# Side-chain swaps in a minibinder for nicotinamide-nucleotide adenylyltransferase

The target is nicotinamide-nucleotide adenylyltransferase from Nitrososphaerota.

Target sequence: MVFNGAAPPPGALAYDRALLVGRFQPFHRGHLHAIRYALDAADRLLLGIGSSNRSREPENPFTAAERRSMILDSLDVDARRRVAIYDIPDVQNHIRWIGMIRDTLPDFDAVFTNDDVTARLYRREGMPVLPIPFLDRPSLSGTAIRGRMSAGLPWEDLVPAGTARAVRRVAGTG

Starting binder sequence: QSEEEEEEEEDEELEAMIEELREELEREARSGGDPEGREKLSEKLSKMYERVKRSGNPALLREAEDLFDELLDNF

Predicted starting complex, target first:
Amino acid sequence: MVFNGAAPPPGALAYDRALLVGRFQPFHRGHLHAIRYALDAADRLLLGIGSSNRSREPENPFTAAERRSMILDSLDVDARRRVAIYDIPDVQNHIRWIGMIRDTLPDFDAVFTNDDVTARLYRREGMPVLPIPFLDRPSLSGTAIRGRMSAGLPWEDLVPAGTARAVRRVAGTG
Amino acid sequence: QSEEEEEEEEDEELEAMIEELREELEREARSGGDPEGREKLSEKLSKMYERVKRSGNPALLREAEDLFDELLDNF
């Protein structure tokens, strides 16, 4: 759709391509909601798997490949066509992190984030930054879900089926 | 030692870290700094910010964000 310099037509998406980064340790229903929300505003979504170089530690138990599998197995056909997934490794500081994303990912015209430093960095570059609404459920966080897994408490209802399958595969191989 | 006493000790430590980094930023700005010095300061600020986020203290978070703004203004 080509806009003629006026407000976009009714039904047109506000952005061509947006960035959304999360750790997905593991991918849960709150993350799925965030992706759907972003795709209501952007035609395509660049989905970054943050801390992609961390795995098998308490706060980062799953590899980037495992997290990618969780995500892909949880998206419907339309979302899978519109989402592209990228690994985003940890780097020394936030400024280098922003630069690495610019250098290695395709161009984007909006960023979805609730991290204030990330938001400030992108806004200084003239990038639109949009907040991500949270589902109002305290248990929908990576920390809470990992705690339940460690304690042997129920967790499967907090994640999409694709996540549950991937987590069971990891437990089955251990 | 109570949880409240442990939180107060962590908050005081974080506040001291923020103040030390603010002073370091001011020295960097006065001297003109070199790229390596600015890179190390940026790394320290990033690590401090992540720790402050985990503390959950809104006042400390605001201080850390303001310090990042000062870093960006000098680069």
């Amino acid at each position: 759709m080509v806009f003629n310099g006026a407000a976009p037509p009714p039904g047109a998406l506000a952005y061509d391509r947006a960035l959304l980064v999360g750790r997905f340790q593991p991918f849960h229903r709150g993350h799925l909601h965030a992706i759907r929300y972003a795709l209501d505003a952007a035609d395509r979504l660049l989905l970054g798997i943050g801390s992609s170089n961390r795995s098998r530690e308490p706060e980062n138990p799953f590899t980037a490949a495992e997290r990618r599998s969780m995500i892909l197995d949880s998206l419907d056909v339309d979302a899978r066509r519109r989402v592209a997934i990228y690994d985003i490794p940890d780097v020394q500081n936030h400024i280098r992190w922003i630069g690495m994303i610019r250098d290695t990912l395709p161009d984007f015209d909006a960023v979805f984030t609730n991290d204030d430093v990330t938001a400030r960095l992108y806004r200084r570059e003239g990038m639109p930054v949009l907040p991500i609404p949270f589902l109002d459920r305290p248990s929908l966080s990576g920390t809470a879900i990992r705690g339940r897994m460690s304690a042997g408490l129920p967790w499967e209802d907090l994640v999409p089926a694709g996540t549950a399958r991937a987590v069971r595969r990891v437990a089955g191989t251990g | 030692q109570s949880e409240e006493e442990e939180e107060e000790e962590e908050d005081e430590e974080l506040e001291a870290m923020i103040e030390e980094l603010r002073e370091e930023l001011e020295r960097e700005a006065r001297s003109g700094g070199d790229p390596e010095g600015r890179e190390k300061l940026s790394e320290k600020l990033s690590k401090m910010y992540e720790r402050v986020k985990r503390s959950g203290n809104p006042a400390l978070l605001r201080e850390a964000e303001d310090l990042f703004d000062e870093l960006l203004d000098n680069f």

Every structure and binding effect described here comes from a model's prediction, so each is an informed guess and none has been measured.

1. Phe68→Met, in the binder's third helix, is predicted to bind worse than the starting design. The swap trades an aromatic ring for a flexible, greasy chain. The model cannot place either binder on the target with confidence, so there are no reliable contacts to explain the drop. The starting design remains the parent sequence, the one each mutant is built from and compared with.

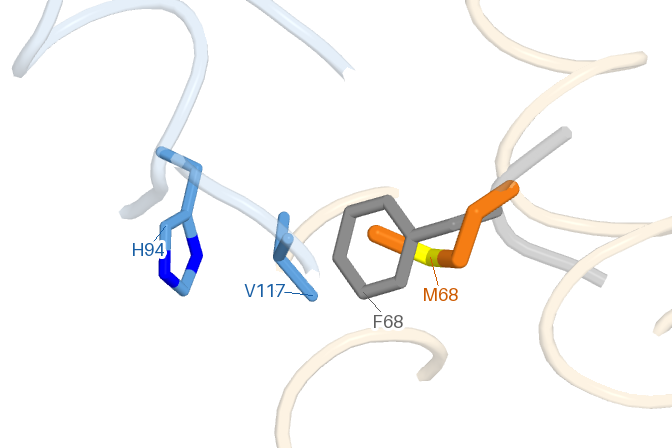
Phe68→Met near target His94 and Val117, with the old side chain in gray, the new one in orange and target residues in blue. Dashes in these pictures mark polar contacts in a single prediction; the text counts only contacts that most of the models share.

2. With Ser46→His, in the second helix, computed binding goes down. Histidine can form hydrogen bonds as serine does, but it needs much more room. The pose is still uncertain, so we cannot tell whether size is the problem, and Ser46 stays.

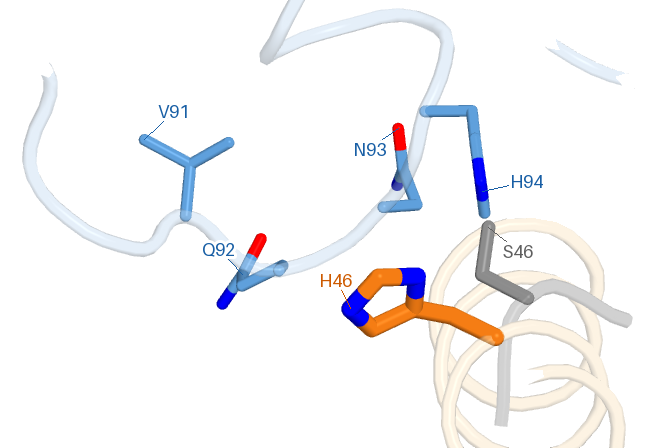
Ser46→His with target Val91, Gln92, Asn93 and His94.

3. Glu50→Gln ranks lower. It removes a negative charge from the second helix while keeping nearly the same shape. Without a trustworthy pose the cause is unclear, and the swap is dropped.

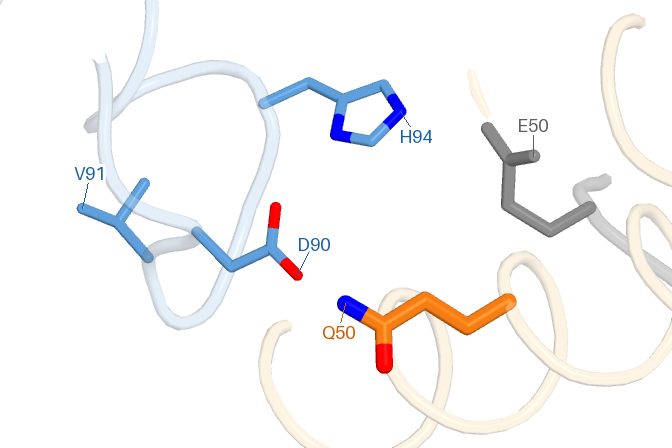
Glu50→Gln with target Asp90, Val91 and His94.

4. For Glu39→Arg, the predicted effect is negative. This mutant reverses a charge on the second helix and lengthens the side chain. It too fails to settle on the target, leaving no contacts to compare, and the parent sequence is unchanged.

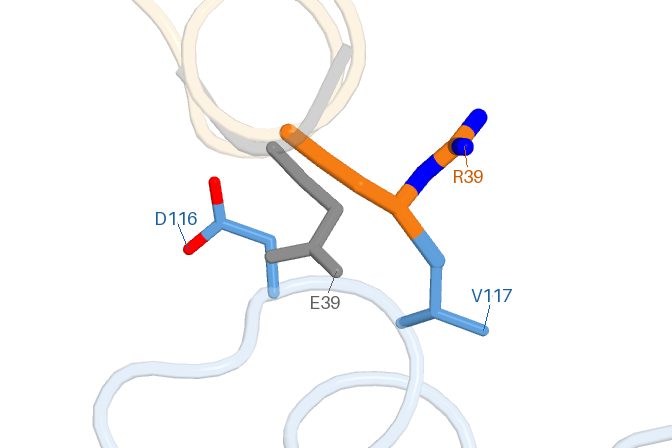
Glu39→Arg with target Asp116 and Val117, the old binder laid onto the new pose.

5. Phe68→Tyr ranks about level with the parent sequence. The model does now find a definite pose, in which the tyrosine lies against target His94 and Val117 and hydrogen-bonds to His94. Plausible as these contacts look, they bring no clear predicted gain, so Phe68 is retained.

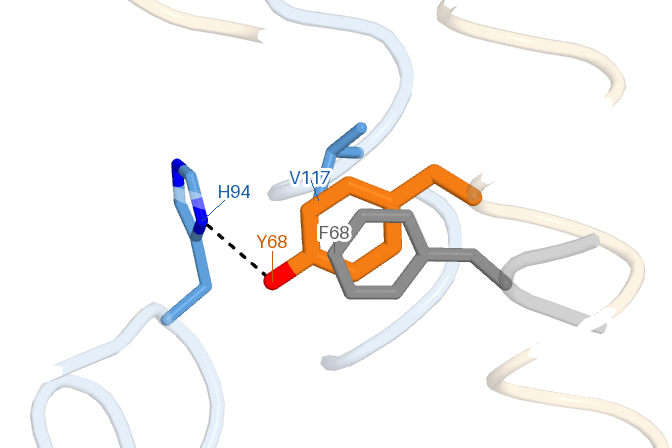
Phe68→Tyr with target His94 and Val117.

6. Glu65→Tyr, in the third helix, is predicted to bind far better. The binder goes from an uncertain placement to a defined one, with Tyr65 resting against Asp116, Val117 and Arg120 on a target helix and hydrogen-bonding to Asp116. A likely reason is that the ring covers the valine and the nonpolar stem of the arginine, whereas glutamate would put a negative charge beside Asp116. This mutant becomes the parent sequence.

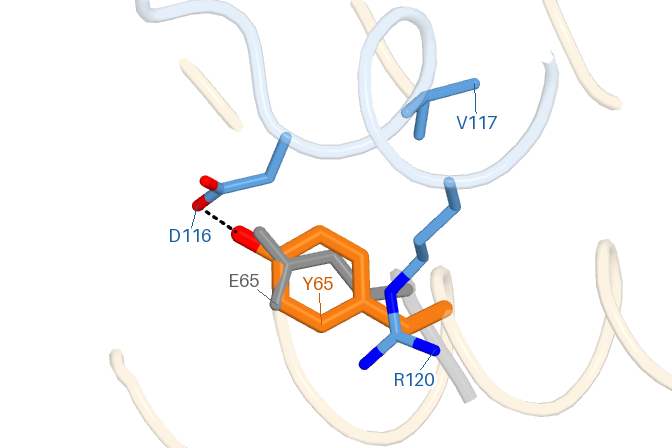
Glu65→Tyr with target Asp116, Val117 and Arg120.

7. Ser46→Ala sends computed binding sharply down. In the parent sequence, Ser46 nestles against target Asn93 and His94 and hydrogen-bonds to both the backbone and the side chain of His94. Alanine is similarly small but has no hydroxyl, and the mutant loses its defined pose. Those hydrogen bonds seem to help fix the second helix in place, and the serine stays.

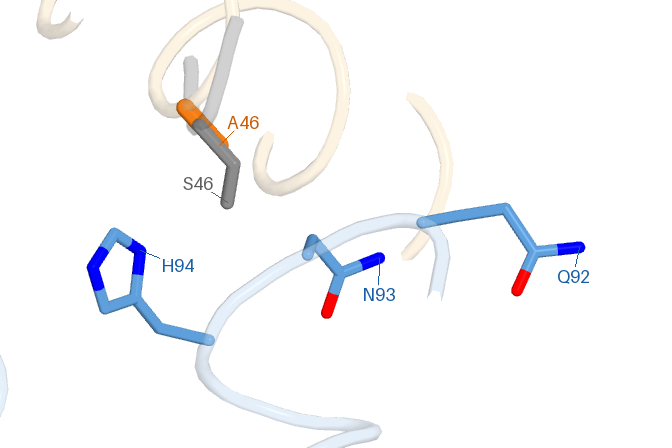
Ser46→Ala with target Gln92, Asn93 and His94.

8. The mutant Arg30→Ala/Ser42→Gly/Tyr49→Glu ranks far lower. Arg30, in the first helix, has no lasting contact with the target in the parent sequence. In the second helix, Ser42 hydrogen-bonds to target Asn93, while Tyr49 touches His94, Asp115 and Val117 and hydrogen-bonds to Asp115. After the swaps, the model can no longer dock the binder reliably. Glutamate may be repelled by Asp115, and glycine may loosen the helix, but the blame cannot be assigned to any single swap. None is kept.

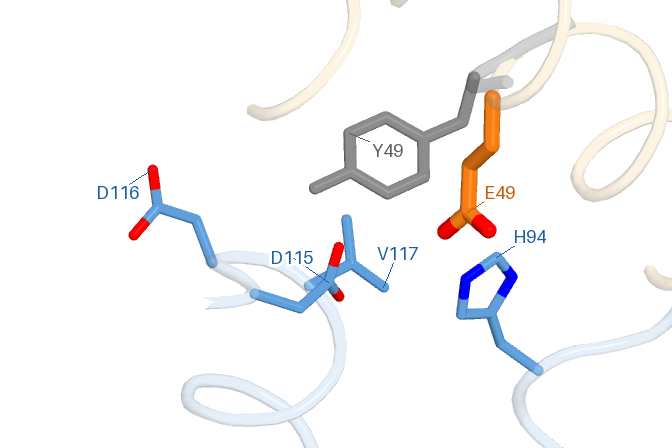
Tyr49→Glu with target His94, Asp115, Asp116 and Val117, the mutant laid onto the earlier design's pose.

9. Leu72→Tyr has a strongly negative predicted effect. Leu72, on the third helix, sits against target Leu121 and Arg124, and with tyrosine there the pose becomes uncertain. The longer, rigid side chain with its polar tip may not fit a spot that suits a compact hydrophobic group. The parent sequence keeps its leucine.

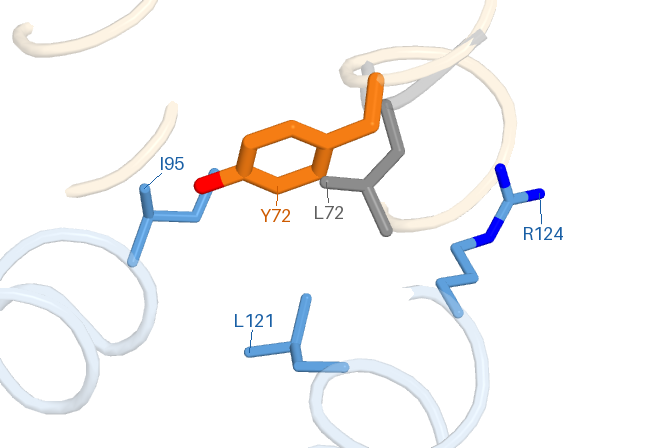
Leu72→Tyr with target Ile95, Leu121 and Arg124, the mutant laid onto the earlier design's pose.

10. With Glu39→Asp, computed binding goes up. Both residues hydrogen-bond to target Asn93, including through the backbone, and both form a salt bridge with Arg96, so the contacts alone do not explain the gain. The shorter aspartate may hold the same partners with less flexibility to give up. A positive partner here would also fit the earlier decline with arginine, though that mutant had no reliable pose. Asp39 joins the parent sequence.

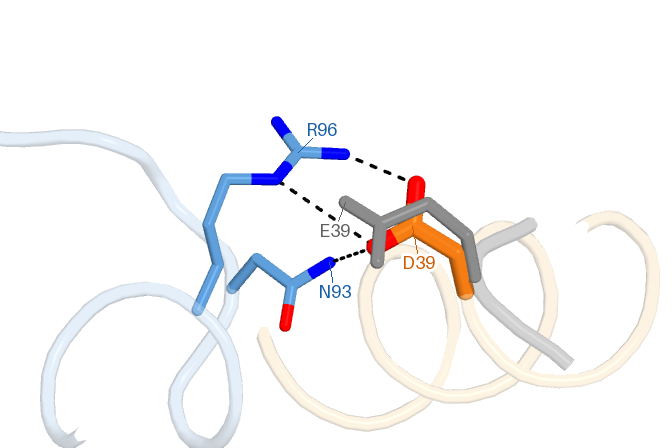
Glu39→Asp with target Asn93 and Arg96.

11. Phe68→Leu is predicted to bind much worse. The phenylalanine lies against target His94 and Val117, whereas the leucine touches Leu121 instead. The damage spreads to the binder's second helix, where Glu43 loses contact with Asn93 and Tyr49 loses both its packing and its hydrogen bond with Asp115. In this parent sequence, the ring appears to fill space near His94 that leucine leaves open. Phe68 stays.

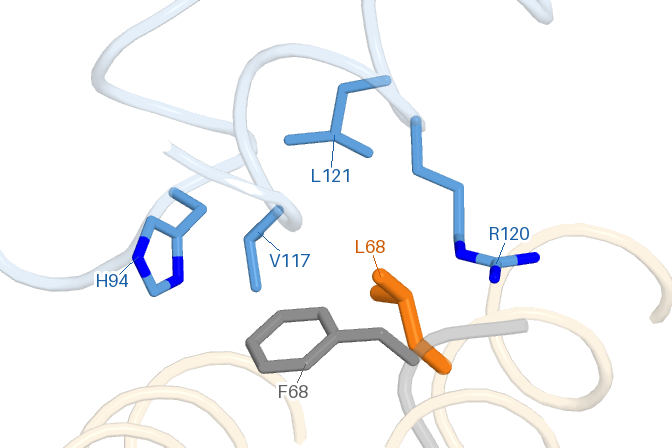
Phe68→Leu with target His94, Val117, Arg120 and Leu121.

12. Glu23→Ala leaves computed binding essentially unchanged. The position is on the first helix, and neither side chain makes steady contact with the target, which probably explains the indifference. The swap is not carried forward.

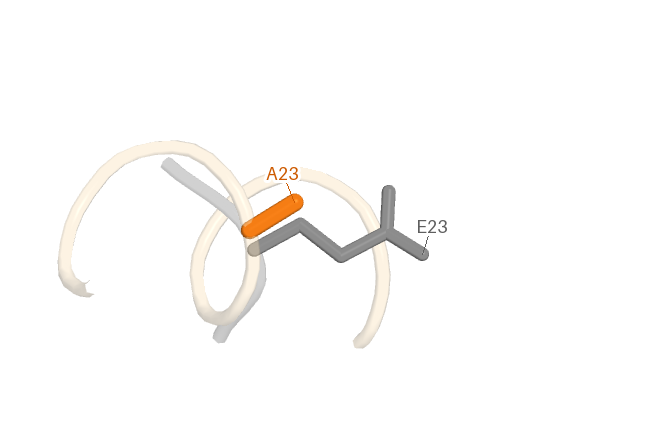
Glu23→Ala, with no target residue close enough to draw.

13. Ser46→Asn ranks far below the parent sequence. Asparagine is polar, yet it does not stand in for serine's close fit against target Asn93 and His94 or its hydrogen bonds to His94, and the binder's placement becomes uncertain. Together with the histidine and alanine mutants, this suggests that the position needs both small size and a hydroxyl. Ser46 is retained.

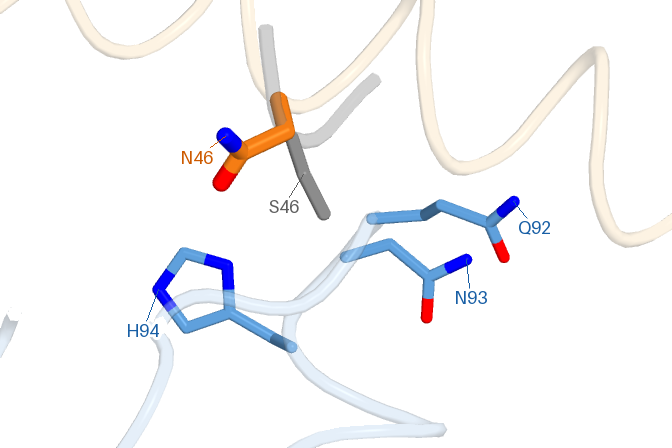
Ser46→Asn with target Gln92, Asn93 and His94.

14. For Leu61→Thr, in the third helix, the predicted effect is positive. Neither residue touches the target consistently, but contacts shift elsewhere. Binder Glu50 now meets target His94 and hydrogen-bonds to it, while also coming close to the like charge of Asp115. Meanwhile, Tyr65 loses its hydrogen bond to Asp116, and binder Asp73 loses its salt bridge with Arg124. The smaller residue may let the binder sit differently, but this mix of gains and losses offers no clear explanation. Thr61 goes into the parent sequence.

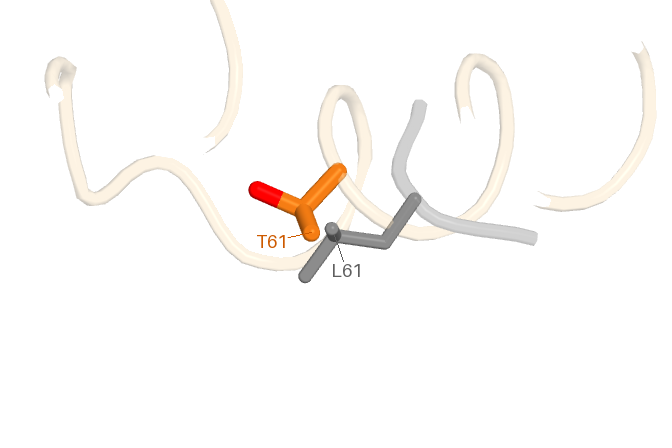
Leu61→Thr, with no target residue close enough to draw.

15. Ser42→Met/Tyr65→Leu/Phe68→Leu is predicted to bind better, and all three swaps are kept. Met42 exchanges serine's hydrogen bond to target Asn93 for broader packing across Asn93, His94 and Ile95. Leu65 covers the same Asp116, Val117 and Arg120 as the tyrosine, suggesting that nonpolar bulk matters more there than a ring. Leu68 leaves phenylalanine's spot at His94 and Val117 for Arg120 and Leu121. Elsewhere on the binder, Thr61 reaches Asp116, Tyr49 gains a hydrogen bond to that residue's backbone, and Glu43 shifts from Asn93 to Gln92. Ser46 packs less closely with His94, and Lys47 lets go of Gln92. Since Phe68→Leu was so costly alone, its neighbors evidently matter. Met42 may supply the cover near His94 that the ring once gave, although these swaps cannot be credited separately.

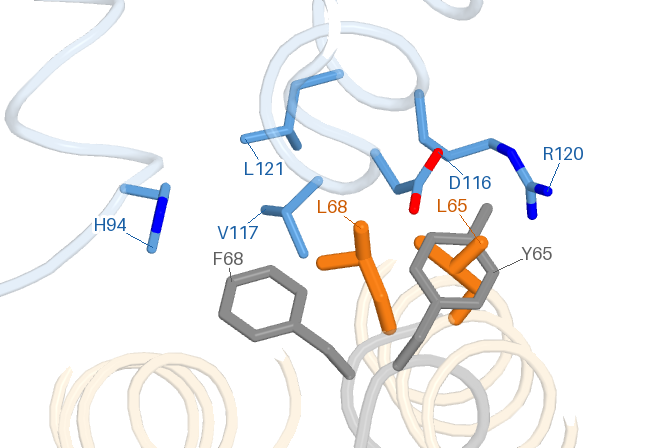
Tyr65→Leu/Phe68→Leu with target His94, Asp116, Val117, Arg120 and Leu121.

This last mutant is the best design overall. It has a confidently modelled interface and is predicted to bind far better than the start, from which it differs by Glu39→Asp/Ser42→Met/Leu61→Thr/Glu65→Leu/Phe68→Leu.

Final binder sequence: QSEEEEEEEEDEELEAMIEELREELEREARSGGDPEGRDKLMEKLSKMYERVKRSGNPALTREALDLLDELLDNF

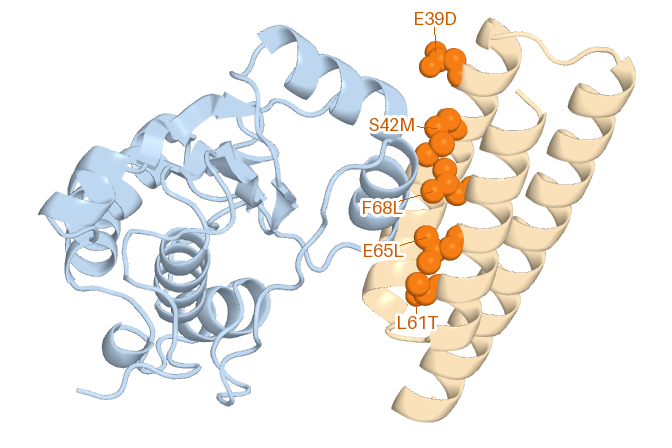
The final complex, with the target in pale blue, the binder in pale orange and the side chains that differ from the start as orange spheres.

So what does this target want? Along its Gln92 to Arg96 stretch, the predictions favor close polar contacts from the binder's second helix: a short acid at position 39 for Asn93 and Arg96, and serine at 46 for His94. In the final model, Met42 adds a nonpolar cover and Glu43 hydrogen-bonds to Gln92. Further along, binder Tyr49 bonds to target Asp115 and lies against Val117, while Lys53 pairs with Asp115.

On the target helix running from Asp116 to Arg124, the predictions favor hydrophobic side chains from the binder's third helix: tyrosine or leucine at 65 and leucine at 72, with the smaller threonine preferred to leucine at nearby 61. Position 68 depends on context, with leucine favored only alongside Met42 and Leu65. Binder Asp69 forms salt bridges with target Arg120 and Arg124, and Asp73 with Arg124, though neither acid was varied.

The predictions argue against arginine at 39, alanine, asparagine or histidine at 46, glutamate at 65, tyrosine at 72, and removing the ring at 68 without changing its neighbors.